Scientist: The target is an ECF-subfamily RNA polymerase sigma-70 factor from Alteromonadales.

Target sequence: MQDTLAKVTQGAFKLALQILGQTADAQDVLQDSVSIAIVHKSAPKSSSVDFKPWFYRVVRNKSIDKLREQKRHQSDEFDDHVDHELDSKLALDPEQAAETTQLNLKIKAALAVLPQQQRELVLLKDYHQMSYLEIAEVLDIPKGTVMSGLHRARLALKTLLTETVGD

Starting minibinder: MTEEELEEIFDFLDEVLELLAEAGDPNEEKVLKEIEKIFAGKNNKEIEEGFEEFMEELTELYEKYKEKFESQ

Folding the sequences together gives this model.
């Protein structure tokens, strides 16, 4: 079960990085979230099936709070989320650069132009492989909104990718 | 309704929506609106009742397009 906690925390770190675009910020969020998971009495046990969506929700919420904190400090000059997020995503996969680099770059660019919630829906479902019910828990939105939002997000993504490829 | 049954319903809805979108069928938007309406219900009983009324239409749309796209 220790492997389950490590795997969940690695996935949740990737989510924080996808939201914040900065490794240092994502590490701070992860540290705070792990502290809550260890000390908070209402936290599900790390071996529980409930732990993953609960922990992702903690991480996601702290990531959003950090974005809002940055805006309150008039960080327009420091807050370059689109650029930082794109750079971070483009730098994340050097392992298979030769054959899939062009498609991966197009997918990452298309994800970056989606509205925040649409991007989160696609990432949670297709990257993090969460169930619809888990996604509703993570994002704190109605189940129907998960379905309709994901459908619209995938259509928007398909349109962006088709537009650039010409298919 | 169990969580497993809900996930099966979600998988079915996703497939129907994909078929409608690929076909350009105007029912795509109707189905999306109805999904949001049904899941705006506050408990599983209301959600289940809403789908019982809608499931026949969803099945008809699915069968209309499933054979057209299964070979692709």
């Amino acid at each position: 079960m220790q492997d389950t906690l490590a795997k969940v925390t690695q996935g949740a770190f990737k989510l924080a990085l996808q939201i914040l675009g900065q490794t240092a910020d994502a590490q701070d969020v992860l540290q705070d979230s792990v502290s809550i998971a260890i000390v908070h009495k209402s936290a599900p046990k790390s071996s529980s099936v409930d732990f993953k969506p609960w922990f992702y929700r903690v991480v996601r919420n702290k990531s959003i709070d950090k974005l809002r904190e940055q805006k309150r400090h008039q960080s327009d000059e420091f807050d370059d989320h689109v650029d930082h997020e794109l750079d971070s995503k483009l730098a994340l996969d050097p392992e298979q650069a030769a054959e899939t680099t062009q498609l991966n770059l197009k997918i990452k660019a298309a994800l970056a132009v989606l509205p925040q919630q649409q991007r989160e829906l696609v990432l949670l479902k297709d990257y993090h492989q969460m169930s619809y019910l888990e996604i509703a828990e993570v994002l704190d939105i109605p189940k129907g909104t998960v379905m309709s939002g994901l459908h619209r997000a995938r259509l928007a993504l398909k349109t962006l990718l088709t537009e650039t490829v010409g298919d | 309704m169990t969580e497993e049954e809900l996930e099966e319903i979600f998988d079915f809805l996703d497939e129907v929506l994909e078929l409608l979108a690929e076909a350009g069928d105007p029912n795509e938007e109707k189905v999306l609106k109805e999904i949001e309406k049904i899941f705006a219900g506050k408990n599983n009983k209301e959600i289940e009742e809403g789908f019982e009324e809608f499931m026949e239409e969803l099945t008809e749309l699915y069968e209309k397009y499933k054979e057209k796209f299964e070979s692709q």

Colleague: All the structures and changes in binding we discuss are predictions, and none is a measurement.

Scientist: The first trial is p.Glu36Thr in binder helix 2, where glutamate hydrogen-bonds to target Ser148 and forms a salt bridge with Arg152. What happens?

Colleague: It gives a predicted loss, with no reliable pose. Threonine is shorter and uncharged, so it probably cannot maintain those contacts.

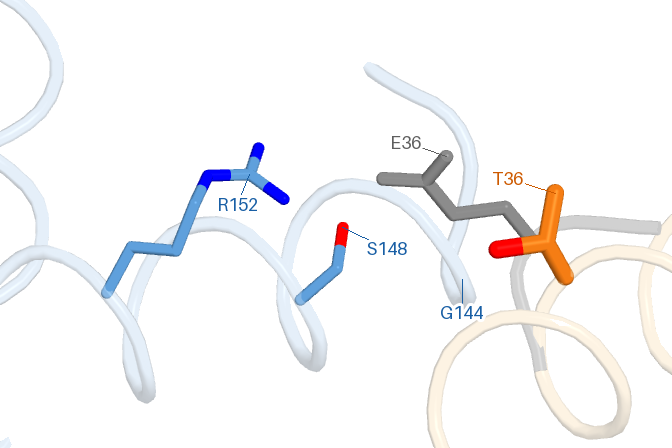
Binder p.Glu36Thr is shown with the old side chain gray, the new one orange, and target Gly144, Ser148 and Arg152 blue. Here and below, any dashes link polar atoms that lie close in one sampled model; only those that persist from model to model count as bonds in the text.

Scientist: What about p.Glu7Gln in helix 1? That glutamate hydrogen-bonds to target Ser131 and the backbone of Tyr132 and Leu133.

Colleague: A loss is predicted against the starting design, and the binder's placement is uncertain. Backbone NH groups may prefer a charged carboxylate, with two accepting oxygens, to a neutral amide.

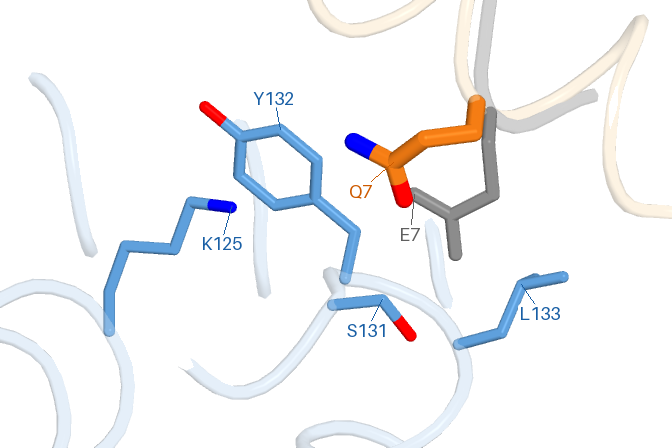
Binder p.Glu7Gln appears with target Ser131, Tyr132 and Leu133.

Scientist: And p.Glu28Gln, in helix 2, where glutamate rests against target His151 and hydrogen-bonds to it?

Colleague: That is a predicted loss, without a dependable structure. Glutamine can still form hydrogen bonds, so the charge may matter.

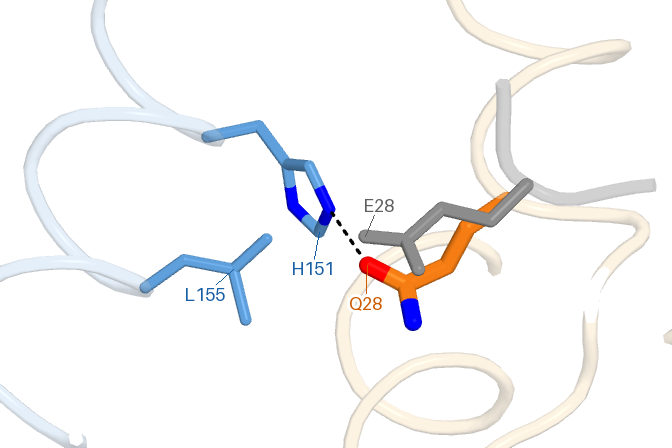
Binder p.Glu28Gln appears with target His151 and Leu155.

Scientist: In a binder loop, Phe39 lies against target Lys143 and Gly144. How does p.Phe39Tyr fare?

Colleague: It brings a predicted loss. The new contacts are unclear, but the added hydroxyl might be hard to accommodate against the target helix.

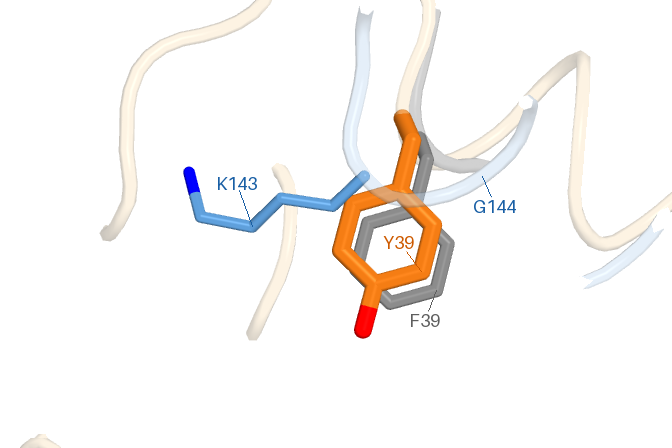
Binder p.Phe39Tyr appears with target Lys143 and Gly144.

Scientist: Binder Asp14, in helix 1, hydrogen-bonds to target Tyr132 and pairs with Arg154. What does p.Asp14Glu do?

Colleague: Predicted binding is about unchanged, so the starting design remains the current lead. Glutamate keeps both interactions and reaches target Met147, apparently to little benefit.

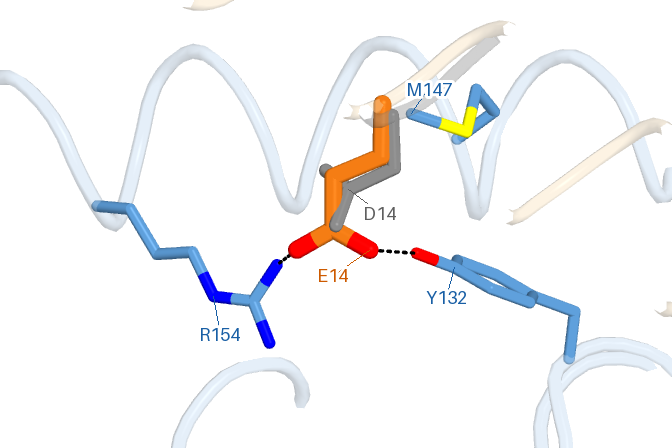
Binder p.Asp14Glu appears with target Tyr132, Met147 and Arg154.

Scientist: Its neighbour Leu13 only grazes target Met147. What comes of p.Leu13Ile?

Colleague: A large predicted gain makes this the current lead. Ile13 packs against Met147, and the binder loop gains contacts: Phe39 forms a backbone-to-backbone hydrogen bond with target Gly144, the Gly41 backbone bonds to target Lys143, and Lys42 forms a salt bridge with target Asp140. Branching closer to the backbone may improve the fit enough to seat the loop.

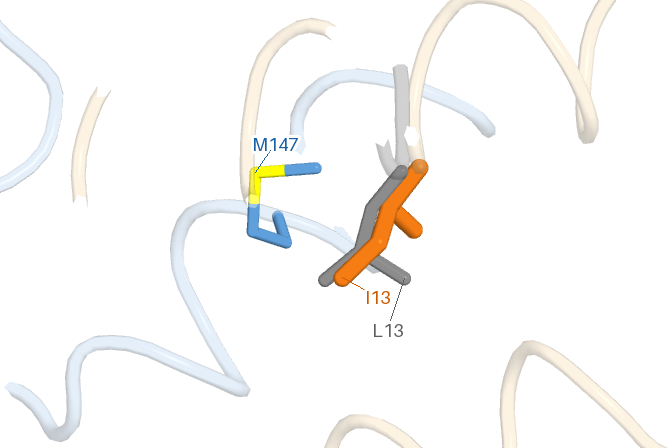
Binder p.Leu13Ile appears with target Met147.

Scientist: With Ile13 carried forward, what about p.Glu36Lys? The glutamate still contacts target Ser148 and Arg152.

Colleague: The predicted loss is large, and no trustworthy pose emerges. Lysine cannot accept a hydrogen bond from serine, and Arg152 may repel it.

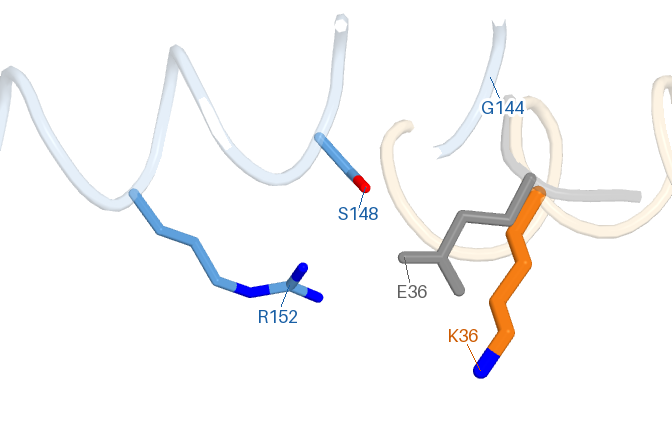
Binder p.Glu36Lys is overlaid on the earlier pose, with target Gly144, Ser148 and Arg152.

Scientist: In the current lead, Asp14 has just its salt bridge to target Arg154. How does p.Asp14Met compare?

Colleague: It yields a predicted gain and becomes the current lead. The bridge goes, but Met14 nestles against target Tyr132, Met147, Leu150 and His151. Binder Phe10 also gains contact with target Leu133, and binder Phe39 with target Met147. This largely nonpolar patch seems to suit a flexible hydrophobic side chain better than either acid.

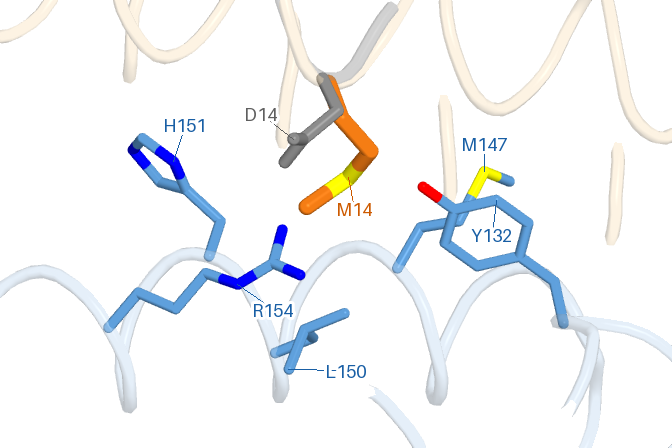
Binder p.Asp14Met appears with target Tyr132, Met147, Leu150, His151 and Arg154.

Scientist: With Ile13 and Met14 in place, binder Glu36 contacts only target Ser148, keeping its hydrogen bond. What follows from p.Glu36Trp?

Colleague: A large predicted loss follows, with the pose unresolved. The bulky ring may crowd the target helix. All three replacements here suggest a need for glutamate's reach and hydrogen-bond acceptors.

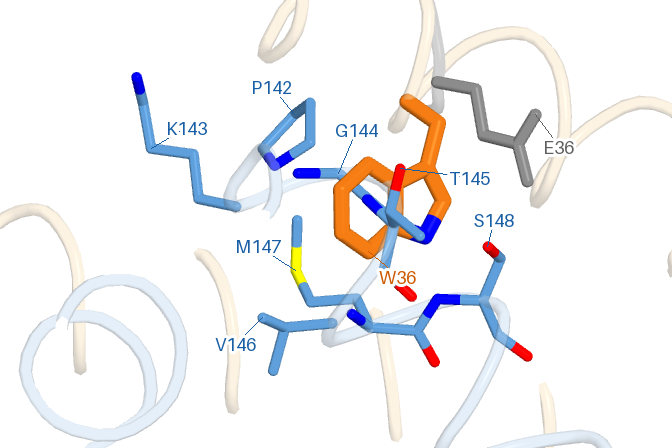
Binder p.Glu36Trp is overlaid on the earlier pose, with target residues including Gly144, Met147 and Ser148.

Scientist: In binder helix 1, Phe10 touches target Tyr132, Leu133, Lys143 and Met147. What about p.Phe10Met?

Colleague: There is no clear predicted change, so the current lead stays. Met10 retains the Tyr132 and Met147 contacts, while binder Asp11 gains packing against Tyr132, perhaps offsetting those lost.

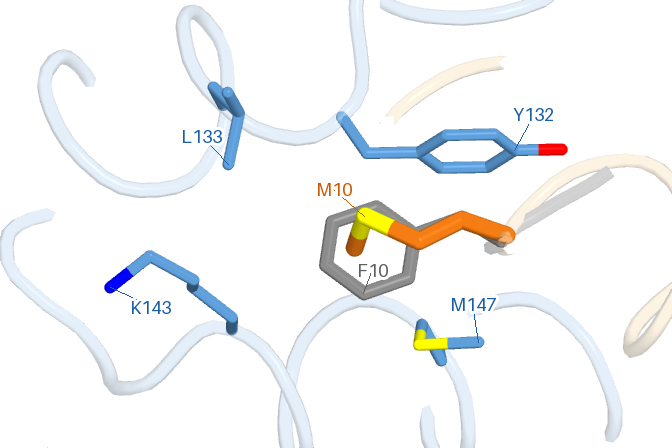
Binder p.Phe10Met appears with target Tyr132, Leu133, Lys143 and Met147.

Scientist: And p.Ile35Val, in helix 2, where isoleucine sits against target Gly144 and Met147?

Colleague: Predicted binding holds level, and the substitution is not kept. Valine touches both residues, so the extra carbon seems dispensable.

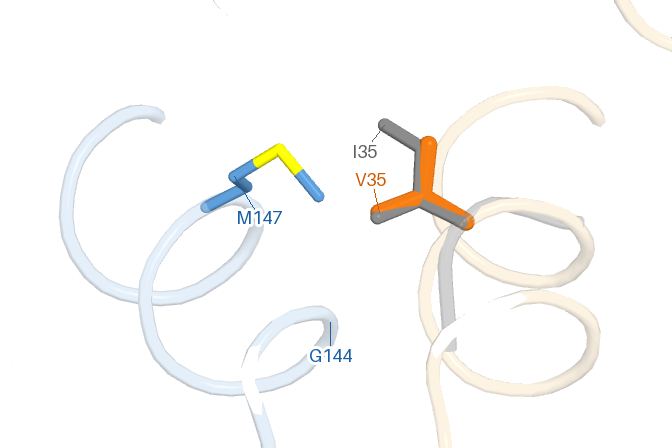
Binder p.Ile35Val appears with target Gly144 and Met147.

Scientist: Glu18, in binder helix 1, just brushes target His151. What does p.Glu18Pro do?

Colleague: It makes little predicted difference, and Glu18 stays. Proline has similarly marginal contact. It often disrupts helices, and the contacts do not explain why it is tolerated here.

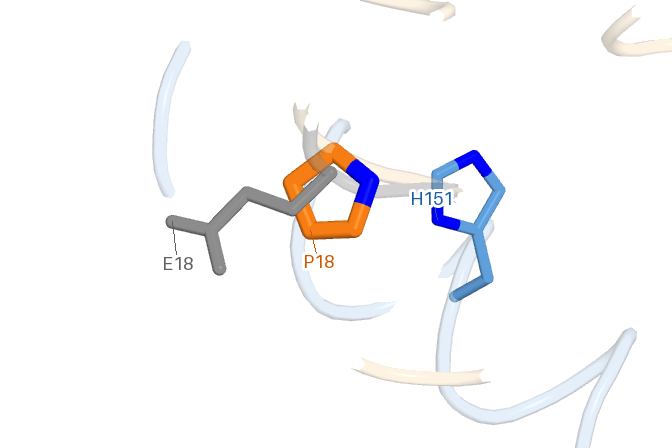
Binder p.Glu18Pro appears with target His151.

Scientist: How about p.Glu18Asp, replacing that same glutamate beside target His151?

Colleague: Neither gain nor loss is evident in the prediction, leaving the current lead in place. Aspartate also hardly reaches His151, suggesting this position contributes little.

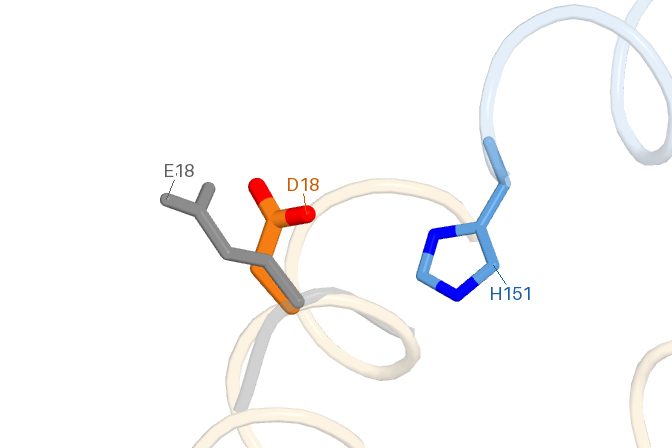
Binder p.Glu18Asp appears with target His151.

Scientist: What happens with p.Phe10Val, at the ring contacting target Tyr132, Leu133, Lys143 and Met147?

Colleague: This trial shows a large predicted loss and no credible pose. Valine is probably too short to span a surface that phenylalanine and methionine can both reach.

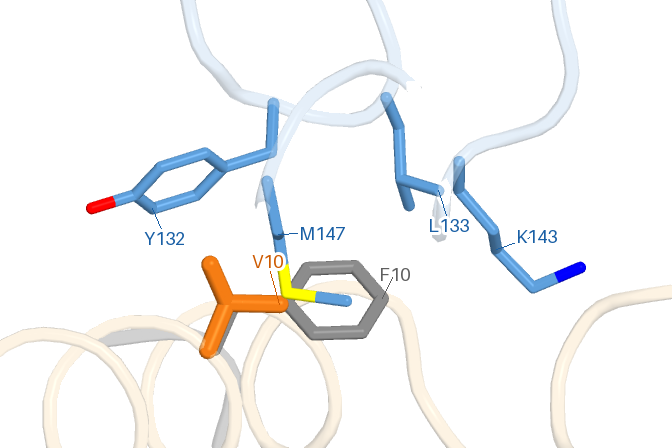
Binder p.Phe10Val is overlaid on the earlier pose, with target Tyr132, Leu133, Lys143 and Met147.

Scientist: Binder Glu7 still bonds to target Ser131 and the backbone of Tyr132 and Leu133. How does p.Glu7Asp fare?

Colleague: The result is a predicted loss. Aspartate still touches Ser131 and bonds to the Tyr132 backbone, but loses the Ser131 hydrogen bond and its contacts with Leu133. Taken with the glutamine trial, this suggests that length and charge both matter.

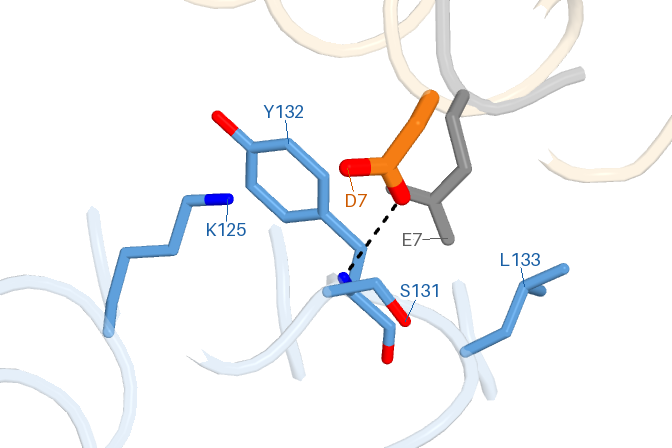
Binder p.Glu7Asp appears with target Ser131, Tyr132 and Leu133.

Scientist: And p.Leu17Tyr, in helix 1, where leucine leans on target His151?

Colleague: A large loss is predicted. The binder cannot be placed reliably, but tyrosine's larger, rigid side chain may not fit beside the histidine.

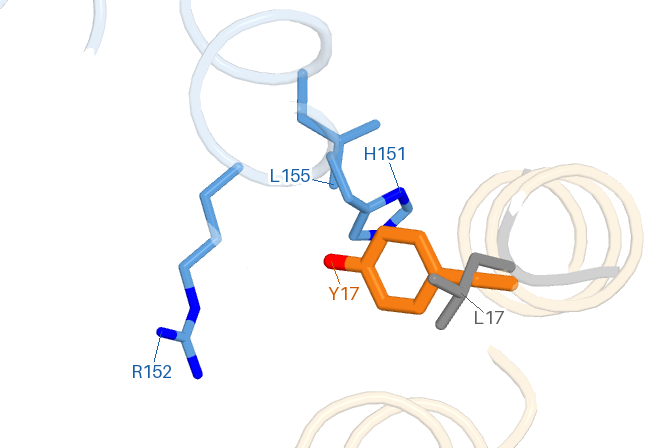
Binder p.Leu17Tyr is overlaid on the earlier pose, with target His151, Arg152 and Leu155.

Scientist: On the same binder helix, Asp11 hydrogen-bonds to target Tyr132. What comes of p.Asp11Gly?

Colleague: It produces a large predicted loss, leaving the arrangement uncertain. Glycine removes the bonding side chain and may also loosen the helix; this trial cannot separate those effects.

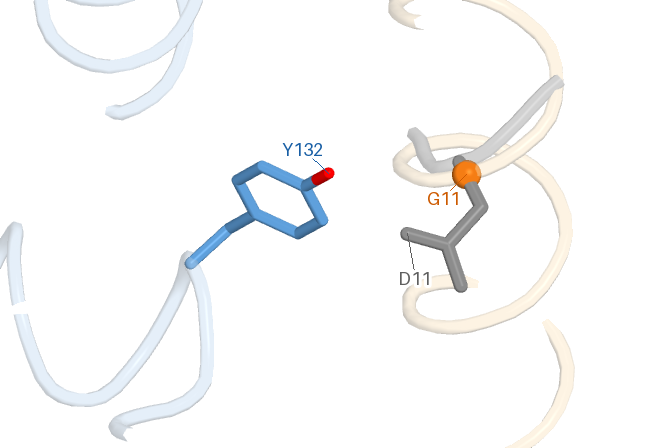
Binder p.Asp11Gly is overlaid on the earlier pose, with target Tyr132.

Scientist: What about p.Ile35Leu, at the isoleucine touching target Gly144 and Met147?

Colleague: Predicted binding is essentially the same, so Ile35 stays. Leucine keeps only the Met147 contact, which all three side chains share and which may be sufficient.

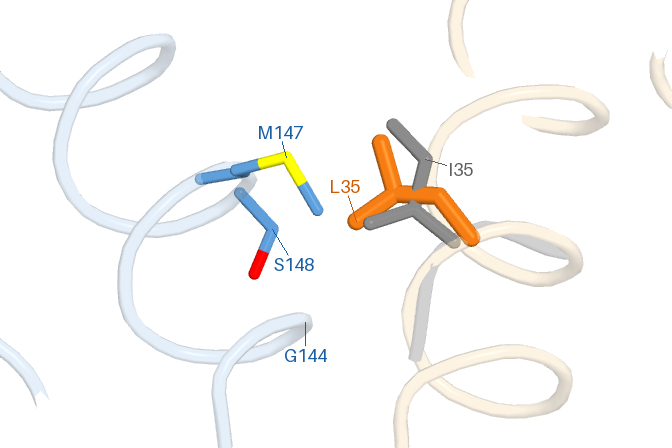
Binder p.Ile35Leu appears with target Gly144, Met147 and Ser148.

Scientist: Which design is best overall?

Colleague: The one carrying p.Leu13Ile + p.Asp14Met, with a large predicted gain over the start and a confidently modelled interface.

Final sequence: MTEEELEEIFDFIMEVLELLAEAGDPNEEKVLKEIEKIFAGKNNKEIEEGFEEFMEELTELYEKYKEKFESQ

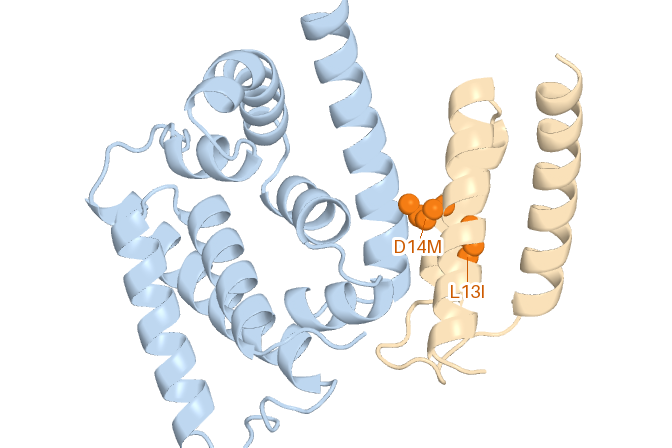
The final complex shows the target in pale blue and the binder in pale orange, with the p.Leu13Ile + p.Asp14Met side chains as orange spheres.

Scientist: So what does this target want from a binder?

Colleague: The predictions favor hydrophobic packing around target Met147. On the binder, that means isoleucine at 13, methionine at 14, phenylalanine or methionine at 10, an aliphatic residue at 35 and phenylalanine at 39, with Leu17 against target His151.

Around that core, they favor binder acids that accept hydrogen bonds: Glu7 for target Ser131 and the adjacent backbone, Asp11 for target Tyr132, Glu28 for target His151 and Glu36 for target Ser148. Binder position 18 appears permissive.

They argue against shortening Glu7, neutralizing Glu7 or Glu28, replacing Glu36, or placing valine at 10, glycine at 11 or tyrosine at 17 or 39. And as position 14 shows, a salt bridge can be worth trading for broader nonpolar contact.